Q: Which surface of the target does this nanobody cover? These are the starting sequences.

The target, a YHS domain-containing protein from Pseudomonadota: MPKARLLITTVMLLLFTLGNTWAAERINTLEKQGLFSYQPNGIAIRGYDTVAYFTQGKPLEGKKQFVTEWQGATWRFASQEHLDLFKSEPEKYAPQYGGYCAYGVAQSNLVKIEPDQWTIYDDKLYLNYNAKLNEEWKQDIPGFIKTGDELFESLLKTQ

The nanobody: QVQLVESGGGLVQAGGSLRLSCAASGRTSSITEVGWFRQAPGKERDIVAAISWNGDETYYADSVKGRFTISRDNAKNTVYLQMNSLKPEDTAVYYCNAYRRSYSGLAYAHSWGQGTQVTVSS

Here is the predicted structure of the unmutated complex.
Amino acid sequence: MPKARLLITTVMLLLFTLGNTWAAERINTLEKQGLFSYQPNGIAIRGYDTVAYFTQGKPLEGKKQFVTEWQGATWRFASQEHLDLFKSEPEKYAPQYGGYCAYGVAQSNLVKIEPDQWTIYDDKLYLNYNAKLNEEWKQDIPGFIKTGDELFESLLKTQ
Amino acid sequence: QVQLVESGGGLVQAGGSLRLSCAASGRTSSITEVGWFRQAPGKERDIVAAISWNGDETYYADSVKGRFTISRDNAKNTVYLQMNSLKPEDTAVYYCNAYRRSYSGLAYAHSWGQGTQVTVSS
Repeated sequence: MPKARLLITTVMLLLFTLGNTWAAERINTLEKQGLFSYQPNGIAIRGYDTVAYFTQGKPLEGKKQFVTEWQGATWRFASQEHLDLFKSEPEKYAPQYGGYCAYGVAQSNLVKIEPDQWTIYDDKLYLNYNAKLNEEWKQDIPGFIKTGDELFESLLKTQ
Repeated sequence: QVQLVESGGGLVQAGGSLRLSCAASGRTSSITEVGWFRQAPGKERDIVAAISWNGDETYYADSVKGRFTISRDNAKNTVYLQMNSLKPEDTAVYYCNAYRRSYSGLAYAHSWGQGTQVTVSS
């Protein structure tokens, strides 16, 4: 697979960077806009309560009245209890890789997820793009995590 | 890589019409969807309309349904936004966006144009 090098086209980017500096957001706020397009909208994890994966073992939508700001995104929770838990230990309850697709990160990509495609492994939450990739990721969890851990920070800088 | 160039913006009286163009070049085969977005001062950038790259599907925001039409000229890799019955509330910078798929089909990226100003006077 060819590797894209955004820096090669820097002449045109330099002309437009004064008002449009961009890097990938650390927290996945991708949401559907249009037909197929996913765009950042500032709301973490499609508005889902990430504490609920740990406490209730299921995806649960957050509510607008139970929110906090963390790492540049708005996080929503289904209850005051879950909001308080997240605020006390945000790194425990936040998904790995900012909530981008764990399989995708291991393939050098930052892409959307489906909230019902999750796995908790070694007390850490991982989210995936769809059922197929979630199942493929589970076939070699330690390998995908090793690769994802190596790649994630650099992916944030090269999107 | 995909480059997008918008044109067709300008000043128009309420009730008037404008046609915006978005010319795509580069790796246009990677495009899956082209959208028009707009941003008024002090407001968030909002989607206006979108069209699948093959032209078969379209999307319109509720605020523009019945007044705006998105279309594609297959021969020129150009997407148009016909804006009729314009209102002062349509005043904004309009941006073209290409939503692109990587070689693997898993990664996605956006290409944005520089924008074109549309001003609707009352």

A: Mainly a loop and its flanking strands, target Gln33 to Gln39. Binder Glu33 hydrogen-bonds to the backbone of target Leu35, Phe36 and Ser37, with binder Tyr59 and Tyr99 packed alongside. CDR3 also reaches a second patch around target Tyr103, Asn109 and Leu133. Numbering is sequential along each chain, with no antibody scheme. All structures and binding effects here are computed, not measured.

Q: Are E57R, A107F and H110N tolerated without loss of affinity?

A: Yes, predicted affinity even improves greatly, making this candidate the parent for further changes. Where Ala107 touched only target Asn109, Phe107 also reaches target Gln107, Val111, Tyr129 and Leu133. Arg57 still lies against target Leu35, and Asn110 keeps the hydrogen bonds to target Gln39 and the Tyr38 backbone. The pose shifts, bringing the framework against target Trp22. Burying more nonpolar surface may help, but no change can be credited alone.

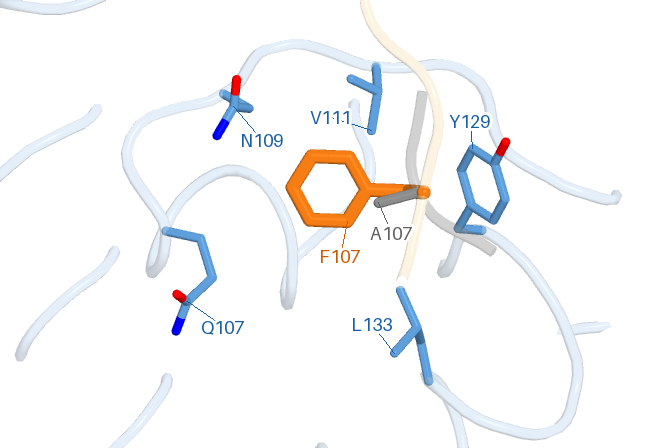
A107F near target Val111, Tyr129 and Leu133, with the old binder laid onto the new pose, the old side chain gray, the new orange and the target blue. Throughout, dashed lines are the polar contacts of just the one model drawn; the text goes by what most predictions agree on, which may be fewer bonds.

Q: Where does the candidate with E33Y and R57H land relative to the parent?

A: Far below it in the predictions, with no reliable pose. In the parent, both positions touch target Leu35, and Glu33 bonds to the loop's backbone. A carboxylate suits backbone NH groups, and tyrosine probably cannot reproduce that arrangement.

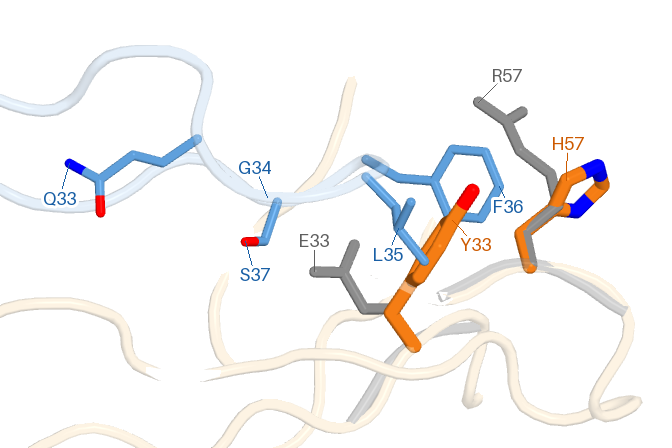
E33Y and R57H laid onto the parent's pose, beside target Gln33 to Ser37.

Q: Do T32I, S52Q and A109L improve affinity?

A: Yes, predicted affinity improves, and this becomes the parent. The old side chains only grazed the target. Now Ile32 and Gln52 rest against target Phe36, and Leu109 against target Asn109. The larger residues plausibly fill spare room, although binder Glu33 loses a hydrogen bond to the side chain of target Ser37.

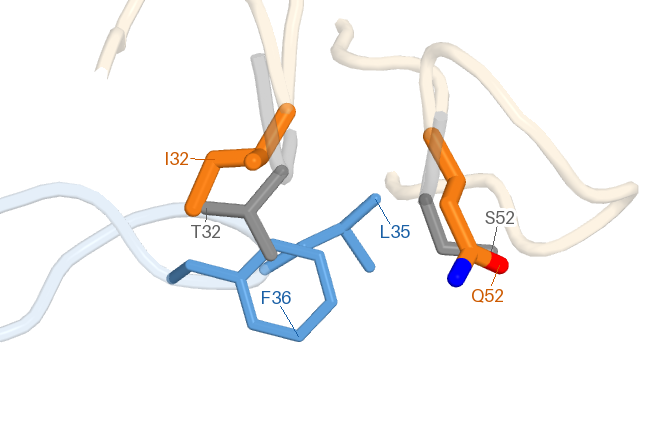
S52Q and T32I beside target Leu35 and Phe36.

Q: Is complex formation favoured or disfavoured by T58Q, Y59L and Y108W?

A: Disfavoured, by prediction, so the parent stays. Leu59 keeps tyrosine's contacts with target Gly34 and Leu35, and binder position 58 remains marginal. Trp108 lacks the backbone hydrogen bond that Tyr108 made to target Tyr129, which may contribute.

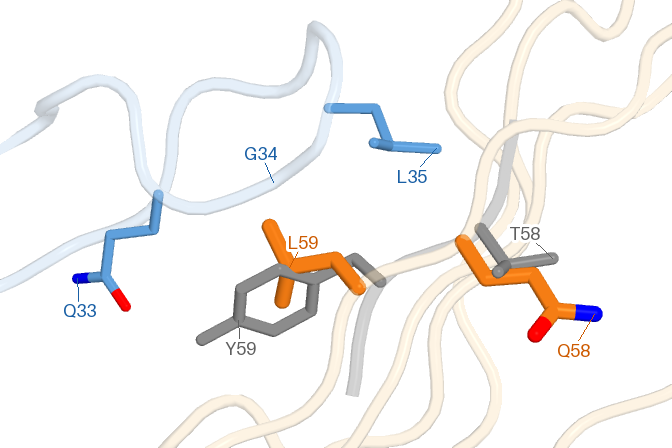
Y59L and T58Q beside target Gln33, Gly34 and Leu35.

Q: A50I, Q52I and T58L: good idea or bad idea for binding?

A: Bad idea; predicted binding drops. Ile50 gains packing on target Gly34 and Leu35, Ile52 still meets target Phe36, and Leu58 stays peripheral. However, binder Tyr59 loses those same Gly34 and Leu35 contacts, suggesting that the bulkier Ile50 displaces it.

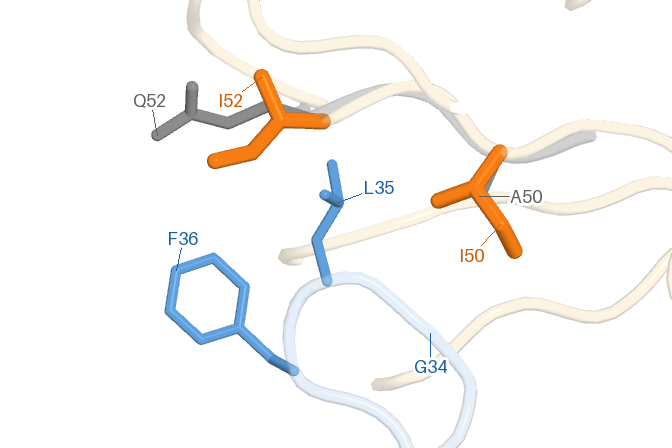
Q52I and A50I beside target Gly34, Leu35 and Phe36.

Q: Can the binder take E33I, Y99I and F107Y without losing affinity?

A: No, predicted affinity falls sharply, and no dependable pose emerges. Isoleucine's side chain cannot replace Glu33's hydrogen bonds. The other changes alter rings that lay against target Phe36 and the Val111 patch, so the cause may be shared.

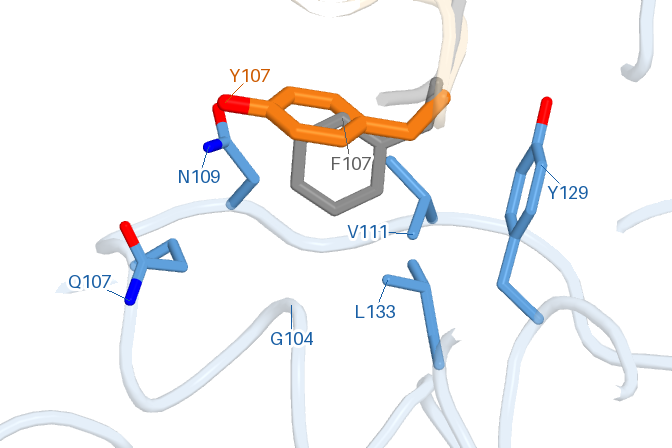
F107Y laid onto the parent's pose, near target Val111, Tyr129 and Leu133.

Q: Where do R57S and F107V place the candidate?

A: Above the parent in predicted binding, so both are carried forward. Ser57 keeps the contact with target Leu35, which binder Ala50 now also meets. Val107 covers less than phenylalanine did, retaining target Val111 and Tyr129. The contacts do not clearly explain the gain, but a large ring appears unnecessary here.

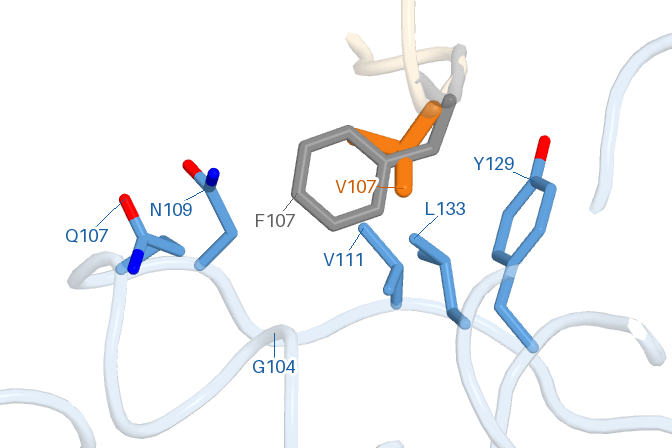
F107V near target Asn109, Val111, Tyr129 and Leu133.

Q: Does affinity improve with E33D, I51M and Y59R?

A: No, modelled affinity drops steeply. Asp33 touches target Phe36 but loses glutamate's backbone hydrogen bonds. The charge is the same, so its shorter reach is a likely cause. Arg59 trades packing on target Gly34 and Leu35 for a hydrogen bond to the target's Gln33 backbone, and binder position 51 loses its faint contact.

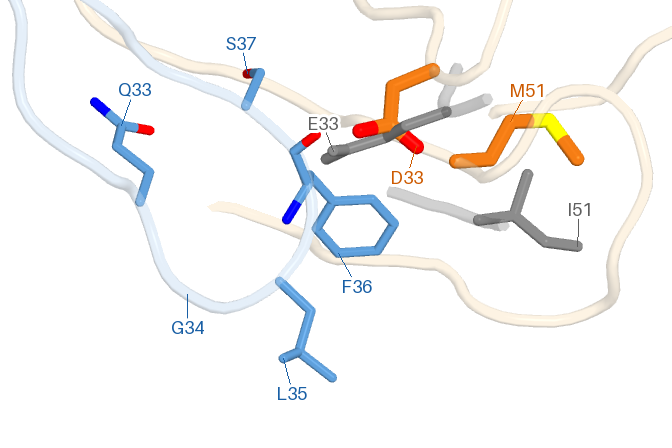
E33D and I51M beside target Gln33 to Ser37.

Q: Do S57A, Y59H and Y99S favour or disfavour the complex?

A: They strongly disfavour it, as computed. Ala57 and His59 keep their predecessors' contacts, but Ser99 only brushes target Phe36 and Ser37, where tyrosine packed. Binder Ala50 and Gln52 also lose their packing. Serine is probably too small to cover this part of the loop.

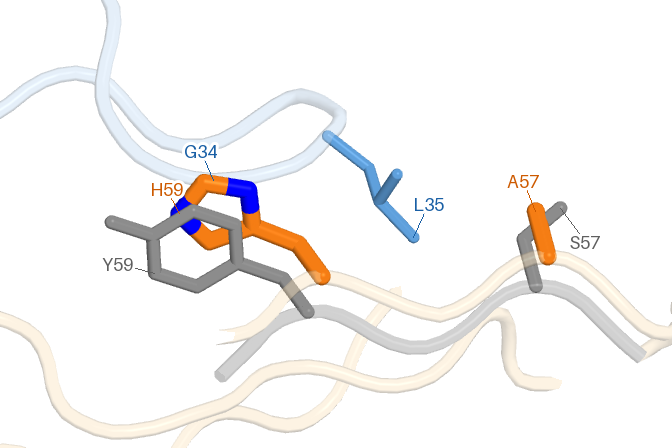
Y59H and S57A beside target Gly34 and Leu35.

Q: T58I, Y99P and L109I: good or bad for binding?

A: Bad; expected binding is far weaker. Pro99 gives up tyrosine's packing on target Phe36 and Ser37, Ile109 leaves target Asn109, and Ile58 has no lasting contact. The pose shifts, and binder Val107 leaves target Val111 and Tyr129. Proline's constrained backbone or isoleucine's branching may reshape CDR3.

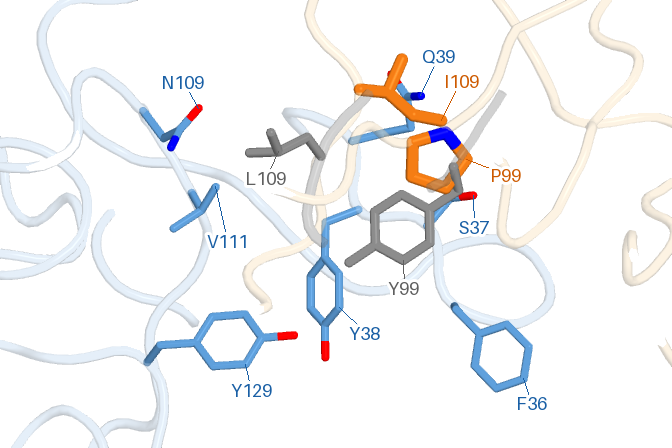
Y99P and L109I near target Phe36, Ser37, Asn109 and Val111.

Q: Is affinity preserved with I32A, I51W and N110D?

A: No, the predicted loss is large, and the pose moves. Ala32 no longer reaches target Phe36, and Trp51 finds no stable contact. Asp110 loses the hydrogen bonds to target Tyr38 and Gln39, perhaps because aspartate's side chain, unlike asparagine's, cannot donate one.

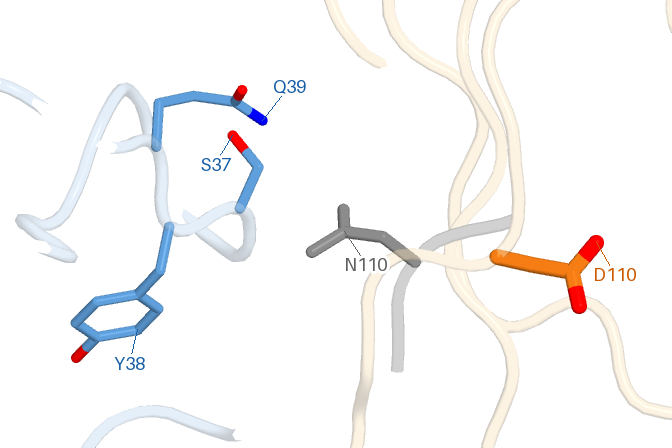
N110D beside target Ser37, Tyr38 and Gln39.

Q: How does the candidate with Y108W and L109Y compare with the parent?

A: It is predicted to fall far below. Tyr109 only skims target Asn109, where leucine packed, so the ring may fit poorly. Trp108 keeps the backbone hydrogen bond to target Tyr129 this time, so losing that bond cannot explain both candidates carrying Y108W.

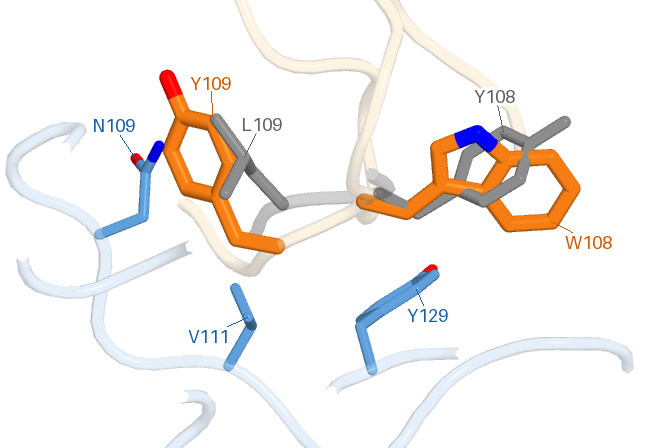
Y108W and L109Y near target Asn109, Val111 and Tyr129.

Q: Do S57A and N110D raise affinity?

A: No, computed affinity is much lower. Ala57 still touches target Leu35, while Asp110 again loses the bonds to target Tyr38 and Gln39. The binder shifts, shedding contacts at target Trp22 and Val111. The repetition points toward a preference for the neutral amide, though N110D never appears alone.

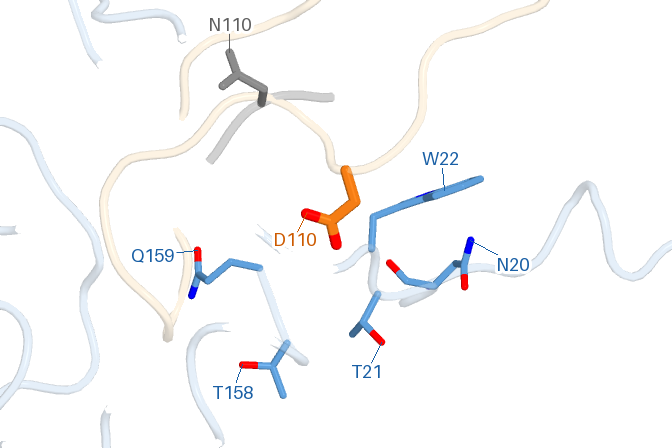
N110D with target Asn20 to Trp22, Thr158 and Gln159, the old binder laid onto the new pose.

Q: Is the complex favoured or disfavoured by E33N and T58I?

A: Heavily disfavoured in the prediction, which cannot place the binder with confidence. Thr58 hardly touched target Leu35, whereas Glu33 held the loop's backbone. Asparagine, both shorter and uncharged, is therefore the likelier cause.

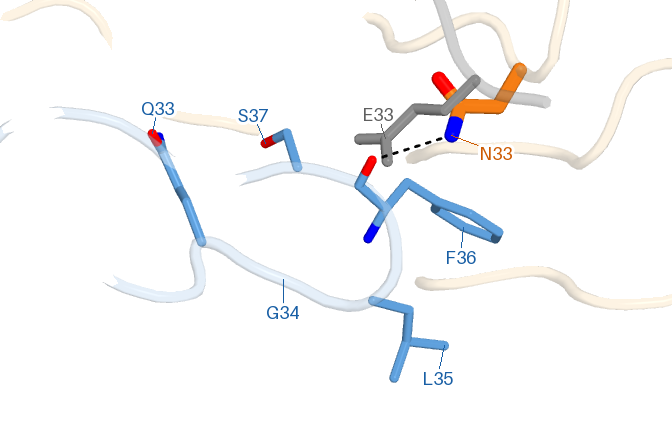
E33N beside target Gln33 to Ser37.

Q: Are I32W, Q52M and V107Q a good or a bad idea?

A: Bad; predicted binding falls a long way, with no trustworthy pose to inspect. Tryptophan might crowd target Phe36, where Ile32 and Gln52 sat. Glutamine might be too polar for valine's place against target Val111 and Tyr129.

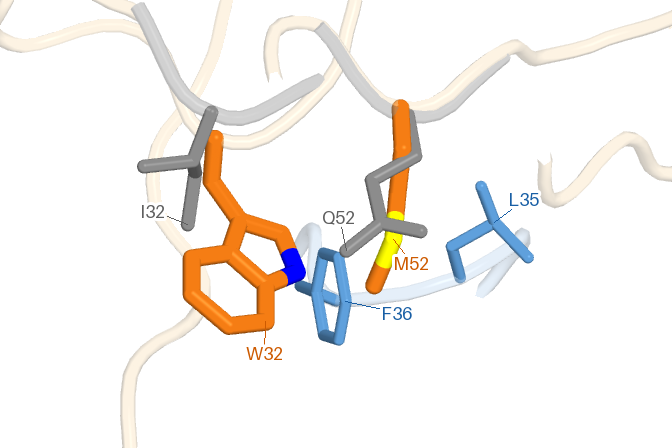
I32W and Q52M laid onto the parent's pose, beside target Leu35 and Phe36.

Q: Are Y59T and Y99D tolerated?

A: No, much of the predicted affinity is lost. Thr59 keeps target Leu35 but loses Gly34, and Asp99 keeps target Phe36 but loses Ser37. These short side chains probably cover the loop less fully than the aromatic rings do.

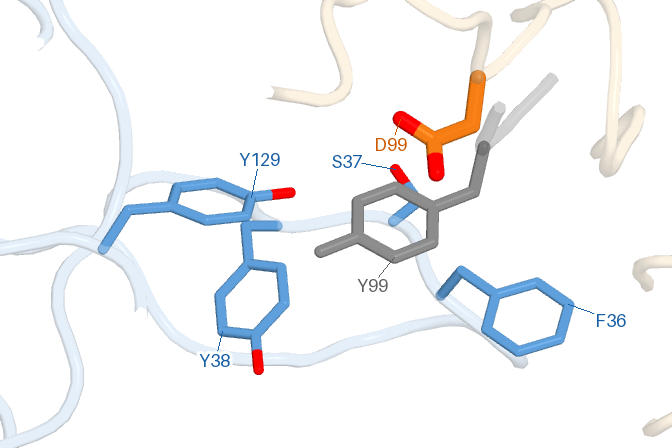
Y99D near target Phe36, Ser37, Tyr38 and Tyr129.

Q: Where does the candidate with E33D and L106H land?

A: Far below the parent, by prediction, and its pose is uncertain. Aspartate again shortens the side chain that bonded to the target loop. Histidine also brings polarity where Leu106 lay against target Tyr103, Lys132 and Leu133. Either could contribute.

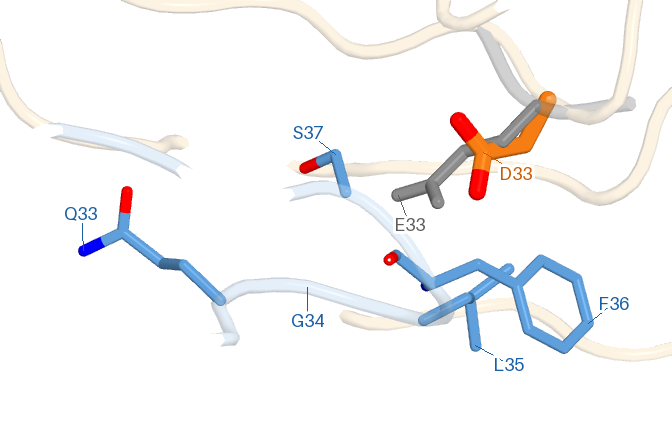
E33D laid onto the parent's pose, beside target Gln33 to Ser37.

Q: Which design is best overall?

A: The parent that emerges from R57S and F107V. Relative to the start it carries T32I, S52Q, E57S, A107V, A109L and H110N, and it is predicted to bind far better, with a confidently modelled interface.

Its sequence: QVQLVESGGGLVQAGGSLRLSCAASGRTSSIIEVGWFRQAPGKERDIVAAIQWNGDSTYYADSVKGRFTISRDNAKNTVYLQMNSLKPEDTAVYYCNAYRRSYSGLVYLNSWGQGTQVTVSS

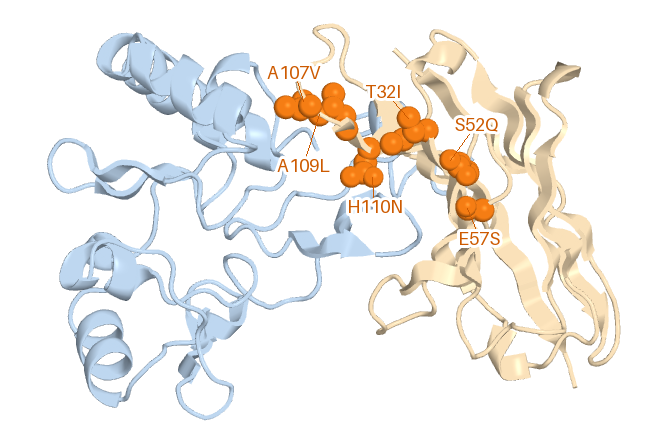
The whole final complex, with the target pale blue, the binder pale orange and side chains that differ from the start as orange spheres.

Q: What does this target want from a binder?

A: The predictions favour a close hold on target Leu35, Phe36 and Ser37. Binder Glu33 appears central, with both the charge and the length to bond to their backbone. Around it they favour tyrosines at binder positions 59 and 99, Ile32 and Gln52 against target Phe36, and small residues at 50 and 57 beside target Leu35. Neutral Asn110 in the binder supplies hydrogen bonds to target Tyr38 and Gln39.

On the second patch, they favour moderately sized nonpolar side chains, binder Leu106, Val107 and Leu109, with Tyr108 bonded through the backbone to target Tyr129.

They argue against replacing binder Glu33, even with aspartate, removing the tyrosine at 59 or 99, placing aspartate at 110, or adding large rings at 32 or 109. Because every candidate combines changes, these preferences for individual positions remain inferences.